# Designing a helical minibinder against an OmpA-like domain protein

The standout residue at this site is a phenylalanine on a β-strand, offering its ring to the binder from a sheet beside the target's long helices. The target is an OmpA-like domain-containing protein from Acidobacteriota, and the binder is a 74-residue pair of helices.

Target sequence: MIRGLNLEVEGNGDSSGSLAATKVRFEKRNLEVAQSIETRVAPAEARLTAAEENAQRVSGQIDELMAISNAARGGAKAAQDTADAAVEGVNATNKRITDMDDYVVQSTETVNFKVNSAVLLPDMKQKLDAIAQQSTTLKGYFIEITGFASAEGSTAHNKALSQRRAQAVIDYLIETHNIPLRRIGQSFGFGELQAVADNTTREGREANRRVEVKLLVSRGLNQNVEVRQVKDDTDE

Starting binder: MTQKEENEEELIYLIFKPKQNLKNILELSEMVKSGKIPIDTVQKMIRQLKASANTVIIQLKEVRESMDRLKAAQ

Computed backbone of the complex, before any changes:
């Protein structure tokens, strides 16, 4: 069933009670791997149908979000109650997508910006070059980009600035490294709400003026790299 | 790479992109609830998100059509 392999490792080095615990852990790990493999080999037709359904569901949830935003013009209370219900639907859809296929963060880079600026400095471009070069060795990669700002301006200004910063990173990856747009996902971020450092200090504000760039890989295409801790750069 | 393999690889990416859109829906929902951001600014972001979601739907239709053509050629 699972991997069909039930290795009872006798040389695991412990008493009979420890050997029994080792066997249980091995069988649990084999089950987890077998479920991952089965998910990755699901027929393309079934995966396409599920993707189409999820894409339509997400599109409808965006329409709902627009309707909530229109209601917010009439009163914050009504918008809040409706938004809370929408969050539950979004979380359920996200779980459904996650159960269908999982991604693992392969690497993360942080690109920092000067105050009130979306200009990429040379040392930050070098970080982007490294992540882009790493992506060329991977199958099934996705690049997640999230912009942030420090808390020293208005929230609206910080949100606009964080979006401009994210766009500058996206443009650089596309124009310099020919990363296909479809491989790039942008998160809008809520600026100062996800601070990584103390906004009351200059050093903390500099750290918060950032774009986070995450290289994600599909477990289905890269299982051997994750499971075996393989230095094998041949793919998967 | 065969067209079948290209379709399957594209599908893997199109499965992931809606997950990013869901994260953005949550973040924009917080912006609406907070009232700290002008609603017109938030709505502009929602429209950009809708455009992204529409692109995924279009790309899935293209994969569907390509897969259907391969079946018809059998």
């Amino acid at each position: 069933m699972i991997r069909g392999l039930n290795l009872e490792v006798e040389g695991n080095g412990d008493s009979s009670g420890s050997l029994a615990a080792t066997k249980v852990r091995f069988e649990k790990r084999n089950l987890e791997v077998a479920q991952s493999i089965e998910t990755r080999v699901a027929p393309a037709e079934a995966r396409l149908t599920a993707a189409e359904e999820n894409a339509q569901r997400v599109s409808g949830q965006i329409d709902e979000l627009m309707a909530i935003s229109n209601a917010a013009r009439g009163g914050a209370k009504a918008a809040q109650d409706t938004a809370d219900a929408a969050v539950e639907g979004v979380n359920a859809t996200n779980k459904r997508i996650t159960d269908m296929d999982d991604y693992v963060v392969q690497s993360t880079e942080t690109v920092n910006f000067k105050v009130n600026s979306a200009v990429l400095l040379p040392d930050m471009k070098q970080k982007l070059d490294a992540i882009a070069q790493q992506s060329t060795t991977l199958k099934g990669y996705f690049i997640e980009i999230t912009g942030f700002a420090s808390a020293e301006g208005s929230t609206a200004h910080n949100k606009a600035l964080s979006q401009r910063r994210a766009q500058a990173v996206i443009d650089y990856l596309i124009e310099t490294h020919n990363i296909p747009l479809r491989r790039i996902g942008q998160s809008f971020g809520f600026g100062e709400l996800q601070a990584v450092a103390d906004n009351t200090t200059r050093e903390g504000r500099e750290a918060n003026r950032r774009v986070e760039v995450k290289l994600l890989v599909s477990r289905g295409l890269n299982q051997n790299v994750e499971v075996r801790q393989v230095k094998d750069d041949t793919d998967e | 790479m065969t067209q079948k393999e290209e379709n399957e690889e594209e599908l893997i990416y199109l499965i992931f992109k809606p997950k990013q859109n869901l994260k953005n829906i949550l973040e924009l929902s917080e912006m609406v609830k907070s009232g700290k951001i002008p609603i017109d600014t938030v709505q502009k972001m929602i429209r950009q998100l809708k455009a992204s979601a529409n692109t995924v739907i279009i790309q899935l239709k293209e994969v569907r059509e390509s897969m259907d053509r391969l079946k018809a050629a059998q």

All structures and binding outcomes here are computed, and none has been measured. Each design adds substitutions to the best design so far and is compared with it. Because substitutions arrive in groups, explanations are inferences.

## F16Y, L49M and K50S

Binder F16 rests on that phenylalanine, target F142, and on Y103 and L216. Binder L49 and K50 touch target I62, with K50 also bonding to S59 and D63. Predicted engagement of the target is about unchanged, and the starting design stays.

Y16 keeps target Y103 and F142, M49 adds F188, and S50 gives up the polar bonds. Either these changes matter little or they offset one another.

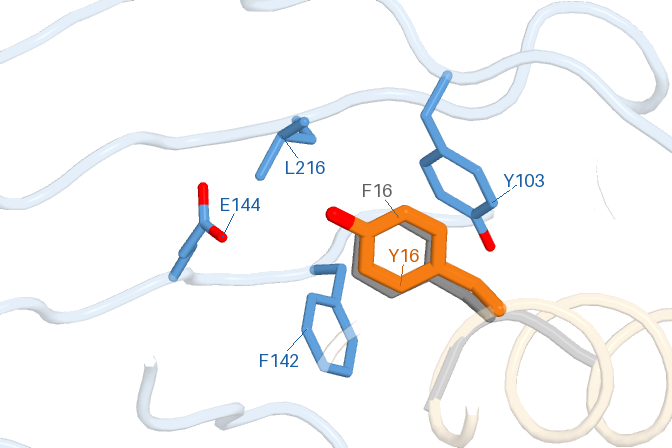
F16Y beside target Y103, F142, E144 and L216, with the old side chain gray, the new one orange and target residues blue. In every panel, a dashed line is a polar contact in that particular model; a bond that most other predictions lack is treated as absent in the text.

## Q20R, I25E and R64A

Binder Q20 lies against the target's sheet, I25 nestles among target Q61, I62, L65 and V90, and R64 pairs with target E45 and E52. Predicted affinity drops sharply.

No reliable pose emerges. Placing a carboxylate in a greasy patch while removing salt bridges could explain why.

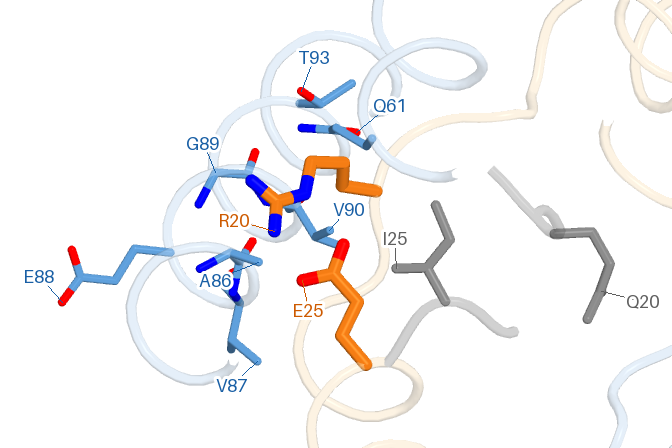
Q20R and I25E laid onto the earlier pose, with target Q61, V87, V90 and T93.

## M1P and P18Q

Binder M1 has no stable contact, and P18 only grazes target V58 and I97. This binder is predicted to stick better and becomes the best design so far.

P1 stays free, while Q18 hydrogen-bonds to the backbone of target A51. Binder F16 also gains a backbone hydrogen bond with target Y103. Removing a mid-helix proline plausibly steadies the first helix.

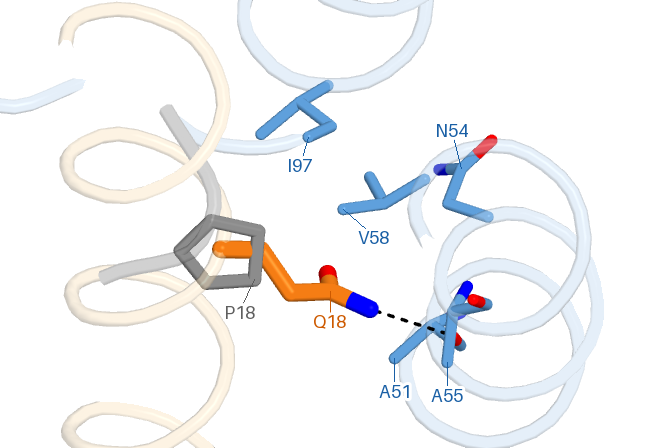
P18Q with target A51, N54, A55, V58 and I97.

## K19L and L60F

Binder K19 lies along target I97 and Y103 and hydrogen-bonds to T98, while L60 touches target A51 and E52. Modelled engagement wanes.

The pose shifts, with L19 touching only target A51 and F60 spreading onto L48 and A55. The lost hydrogen bond or the bulkier ring may unseat the binder.

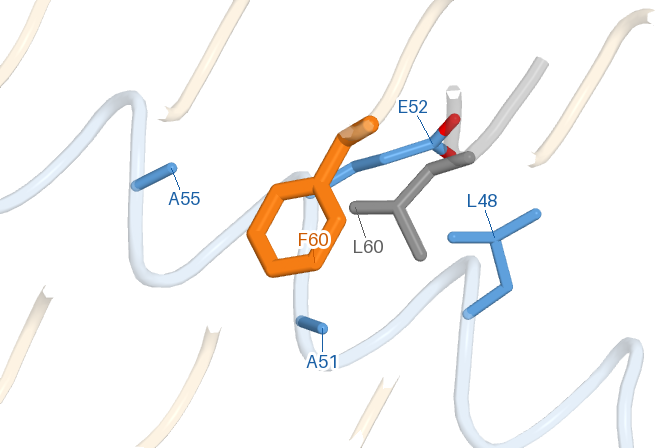
L60F with target L48, A51, E52 and A55.

## I15W, Q18L and N24E

Binder I15 touches target D101, while Q18 and N24 hydrogen-bond to the backbones of target A51 and F188. Computed affinity decreases.

W15 reaches target R47, A50, I97 and M100, L18 lies on A51, A55 and I97, and E24 still touches F188. Both hydrogen bonds vanish, and the added nonpolar contact apparently fails to compensate.

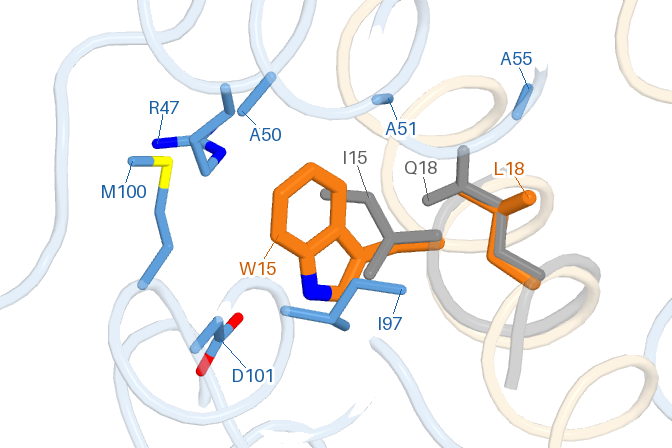
I15W and Q18L with target R47, A51, A55, I97, M100 and D101.

## E10K, E27D and R47Y

Binder E10 pairs with target R182, E27 hydrogen-bonds to target S187 and F188, and binder R47 brushes target M66. The variant is expected to stick less well.

K10 finds no partner, D27 only skims target G191 and L193, and Y47 adds nothing. Lysine probably suits the arginine's neighborhood poorly, and aspartate may be too short for the old bonds.

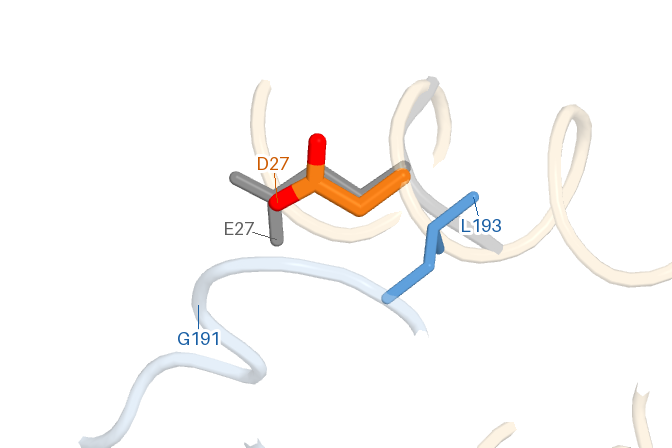
E27D with target G191 and L193, the old binder laid onto the new pose.

## F16L, K33L and Q43D

Binder F16 sits on target Y103, F142 and G185, K33 pairs with target D84, and Q43 hydrogen-bonds to target S69, N70 and R73. Predicted engagement weakens.

L16 stays on the sheet, but without a ring. L33 forfeits its salt bridge, and D43 trades its hydrogen-bond network for an ion pair with target R73. Any of these could be costly.

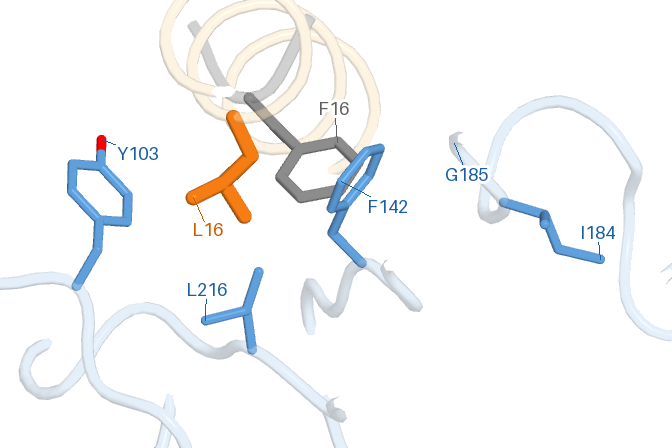
F16L with target Y103, F142, I184, G185 and L216.

## E10F and I12L

Binder E10 pairs with target R182, and I12 contacts target Y103, F142 and L221. Predicted affinity increases, making this the best design so far.

F10 settles on target F142, and L12 lies against R47, D102 and Y103. Binder E6 takes over the salt bridge to target R182, so the design may gain aromatic packing without sacrificing an ion pair.

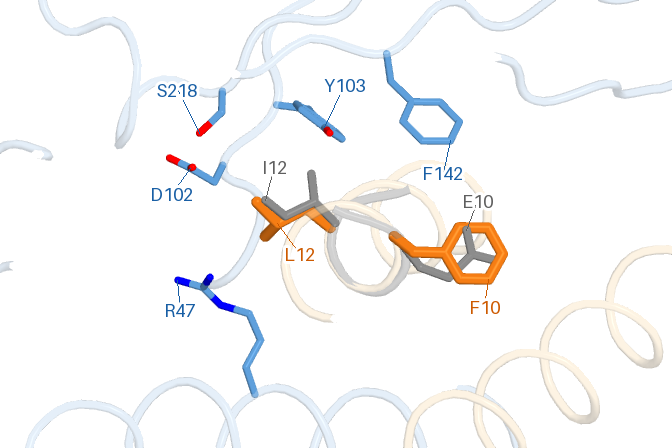
I12L and E10F with target R47, D102, Y103 and F142, the old binder laid onto the new pose.

## Q48L and Q74N

Binder Q48 hydrogen-bonds to target K159 and touches F188 and F190, while Q74 has no lasting contact. This binder is modelled to stick worse.

L48 retains only target F190, and N74 remains free. Losing the amide that accepts the lysine's hydrogen bond is the likelier cause.

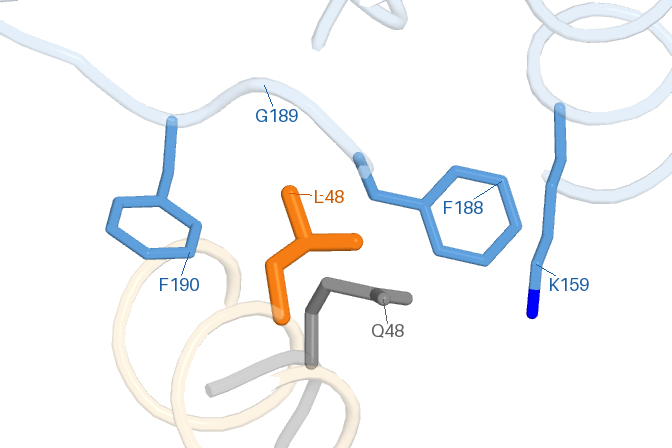
Q48L with target K159, F188, G189 and F190.

## E6D, F10T and R64L

Binder E6 pairs with target R182, F10 rests on target F142, and R64 bonds to target E45, T49 and E52. Computed engagement declines.

D6 keeps the salt bridge and T10 hydrogen-bonds to target R182, but the ring contact is gone. L64 touches only target L48, presumably a poor match for the glutamates nearby.

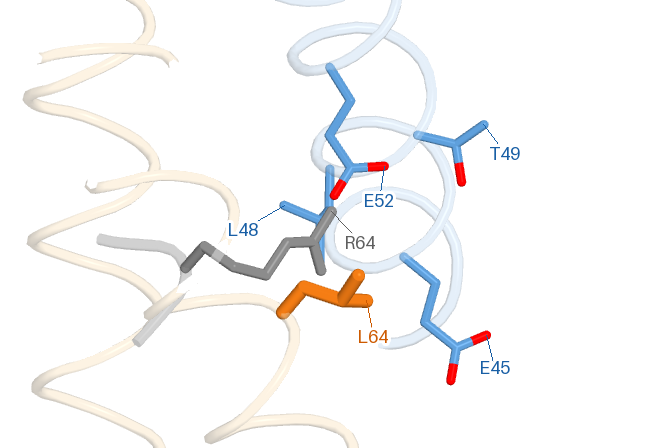
R64L with target E45, L48, T49 and E52.

## F16R, N24S and M45L

In the current pose, binder F16 touches target V105 and L216, N24 hydrogen-bonds to target Q194, and M45 lies on target A151, F190 and E192. Predicted affinity falls steeply.

R16 forms salt bridges with target D101 and E144, but S24 hardly reaches F188 and L45 loses contact. The new ion pairs seem unable to repay the lost packing and hydrogen bond.

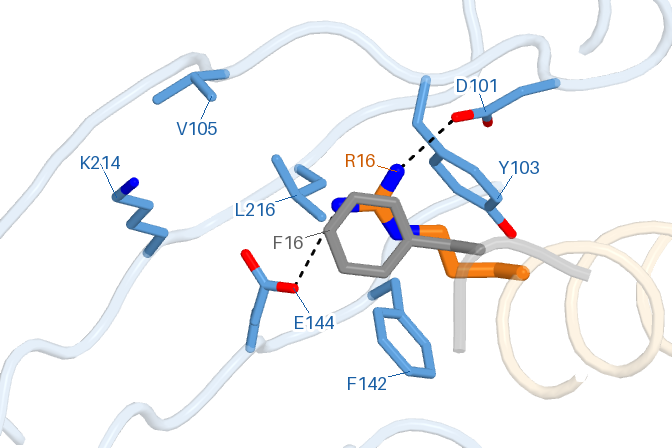
F16R with target D101, Y103, V105, F142, E144 and L216.

## Y13Q, V32L and Q48F

Binder Y13 covers target F142, G185 and L216 and hydrogen-bonds to E144. Binder V32 touches target S69, and Q48 bonds to target K159. The variant is expected to stick far worse.

Q13 touches just target F142 and R182, L32 adds L65, and F48 has no steady partner. Reduced coverage of the sheet and the missing lysine bond may both contribute.

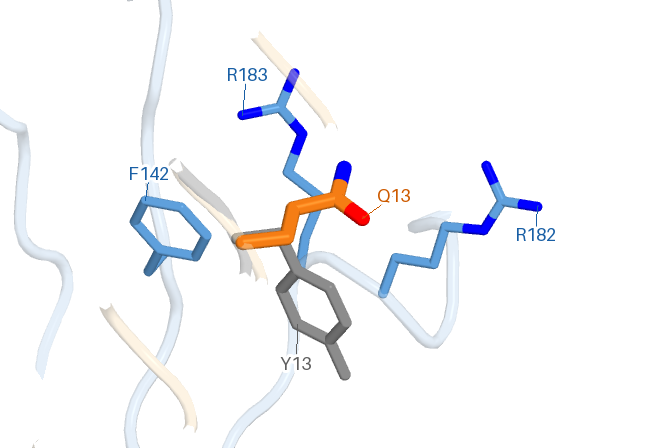
Y13Q with target F142, R182 and R183, the old binder laid onto the new pose.

## F16P and Q43R

Binder F16 contacts target V105 and L216, and Q43 bonds to target S69, N70 and R73. Modelled engagement drops greatly.

P16 touches only target Y103 and probably distorts its helix. R43 keeps the bond to target N70 but brings a positive charge close to R73, which is likely repulsive.

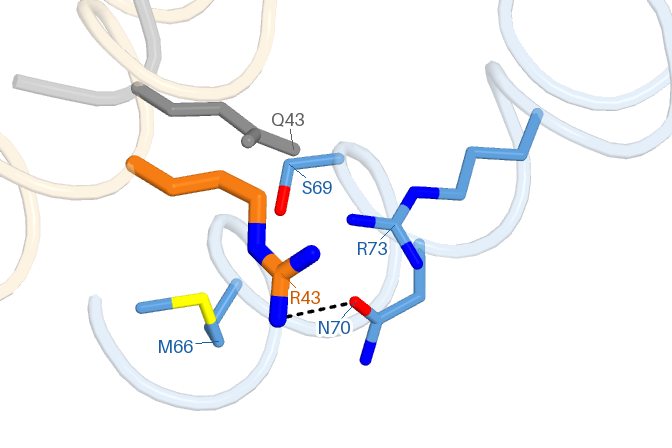
Q43R with target M66, S69, N70 and R73.

## K4Y, Y13L and Q74I

Binder K4 and Q74 lack stable contacts, while Y13 spans the sheet from target F142 to L216. Computed affinity is much lower.

Y4 finds target R40, V41 and A44, and I74 finds target I37, but L13 keeps only F142. These peripheral gains apparently cannot replace tyrosine's broad ring and hydroxyl.

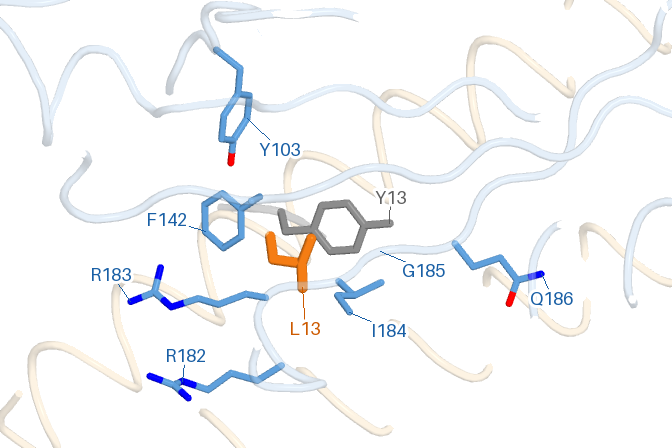
Y13L with target Y103, F142, R182, I184 and G185.

## K50E and A53L

Binder K50 bonds to target S59 and D63, and A53 just brushes target V58 and I62. This binder is predicted to stick much less well.

E50 faces the like charge of target D63, while L53 presses on A55, V58, S59 and I62. Since the design with K50S held level, repulsion or crowding by leucine seems likelier than the lost salt bridge alone.

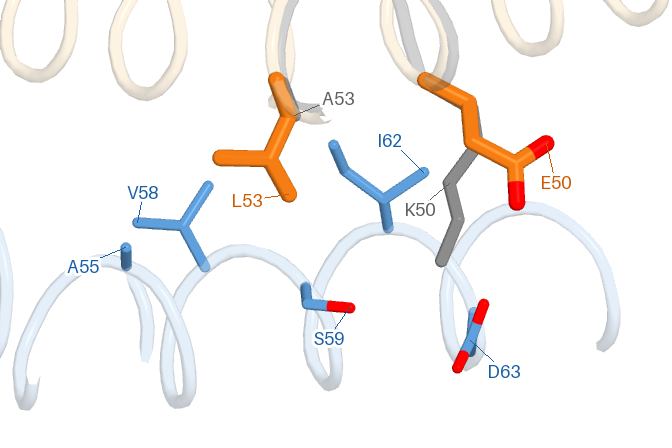
A53L and K50E with target A55, V58, S59, I62 and D63.

## L11A and Y13N

Binder L11 leans on target R47 and L48, and Y13 covers the sheet around target F142. Predicted engagement weakens greatly.

A11 loses contact, N13 keeps only target F142, and the pose shifts. Shrinking both side chains probably loosens the hold on helix and sheet together.

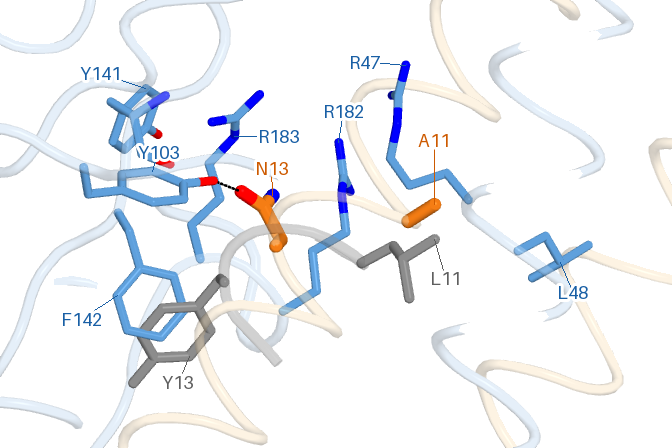
Y13N and L11A with target R47, L48, Y103, F142 and R182.

## E8L, Q20I and L28Y

Binder E8 touches target A44, Q20 grazes target K214, and L28 rests on target L65 and L193. Modelled affinity rises, and this becomes the best design so far.

In a shifted pose, L8 meets target L221 and I20 lies on G185 and S187, while Y28 makes only glancing contact. Binder L12 regains a backbone hydrogen bond with target Y103. The new nonpolar packing may drive the gain, with isoleucine covering the flat spot at the glycine.

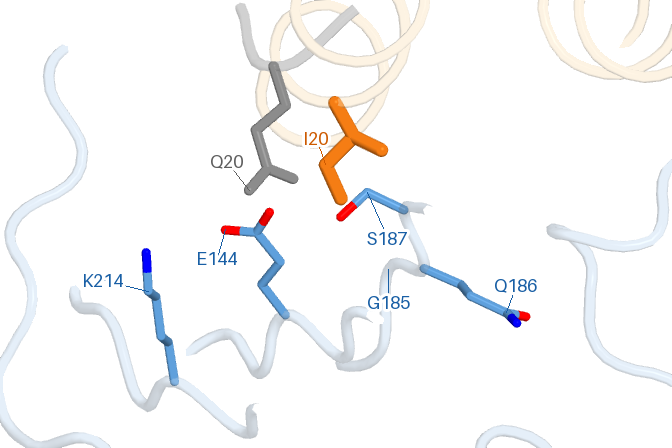
Q20I with target E144, G185, Q186, S187 and K214.

## P1I, E62A and R64L

Binder P1 and E62 have no steady partners, while R64 bonds to target E45, T49 and E52. The variant is expected to stick far worse.

I1 and A62 remain free, L64 keeps only target L48, and the pose moves. Losing the arginine's polar bonds is the most plausible cause, consistent with the other designs that replace it.

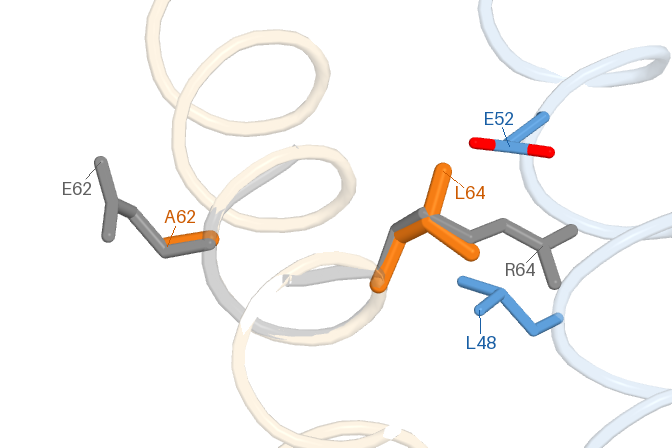
R64L and E62A with target L48 and E52, the old binder laid onto the new pose.

## What this target wants from a binder

The best design overall carries M1P, E8L, E10F, I12L, P18Q, Q20I and L28Y. It is predicted to bind far better than the start, with a confidently modelled interface.

Final binder: PTQKEENLEFLLYLIFKQKINLKNILEYSEMVKSGKIPIDTVQKMIRQLKASANTVIIQLKEVRESMDRLKAAQ

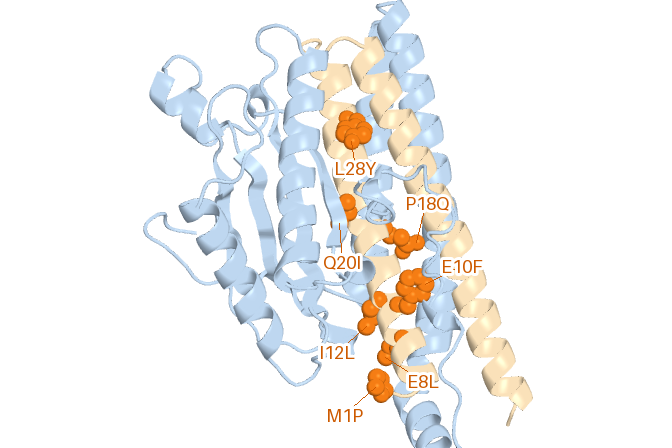
The final complex, with the target pale blue, the binder pale orange and side chains that differ from the start as orange spheres.

On the sheet around target F142, the predictions favor aromatic side chains at binder positions 13 and 16. Every design replacing Y13 fares far worse, and at 16 only the design with tyrosine holds level. Around these rings they favor nonpolar L8, F10, L11, L12 and I20, with glutamine at 18 to reach the target's backbone.

Along the target's helices, the predictions favor keeping binder I25 nonpolar and matching the polar groups: K19 by target T98, Q43 by S69, N70 and R73, and R64 by E45 and E52. They also favor keeping binder N24, M45 and Q48 near target F188 and F190.

The predictions disfavor proline in the middle of the first helix, a charge in the patch around binder I25, like charges beside target D63 or R73, and trading established hydrogen bonds for extra hydrophobic bulk. No substitution is tested alone, so preferences that recur across designs deserve the most weight.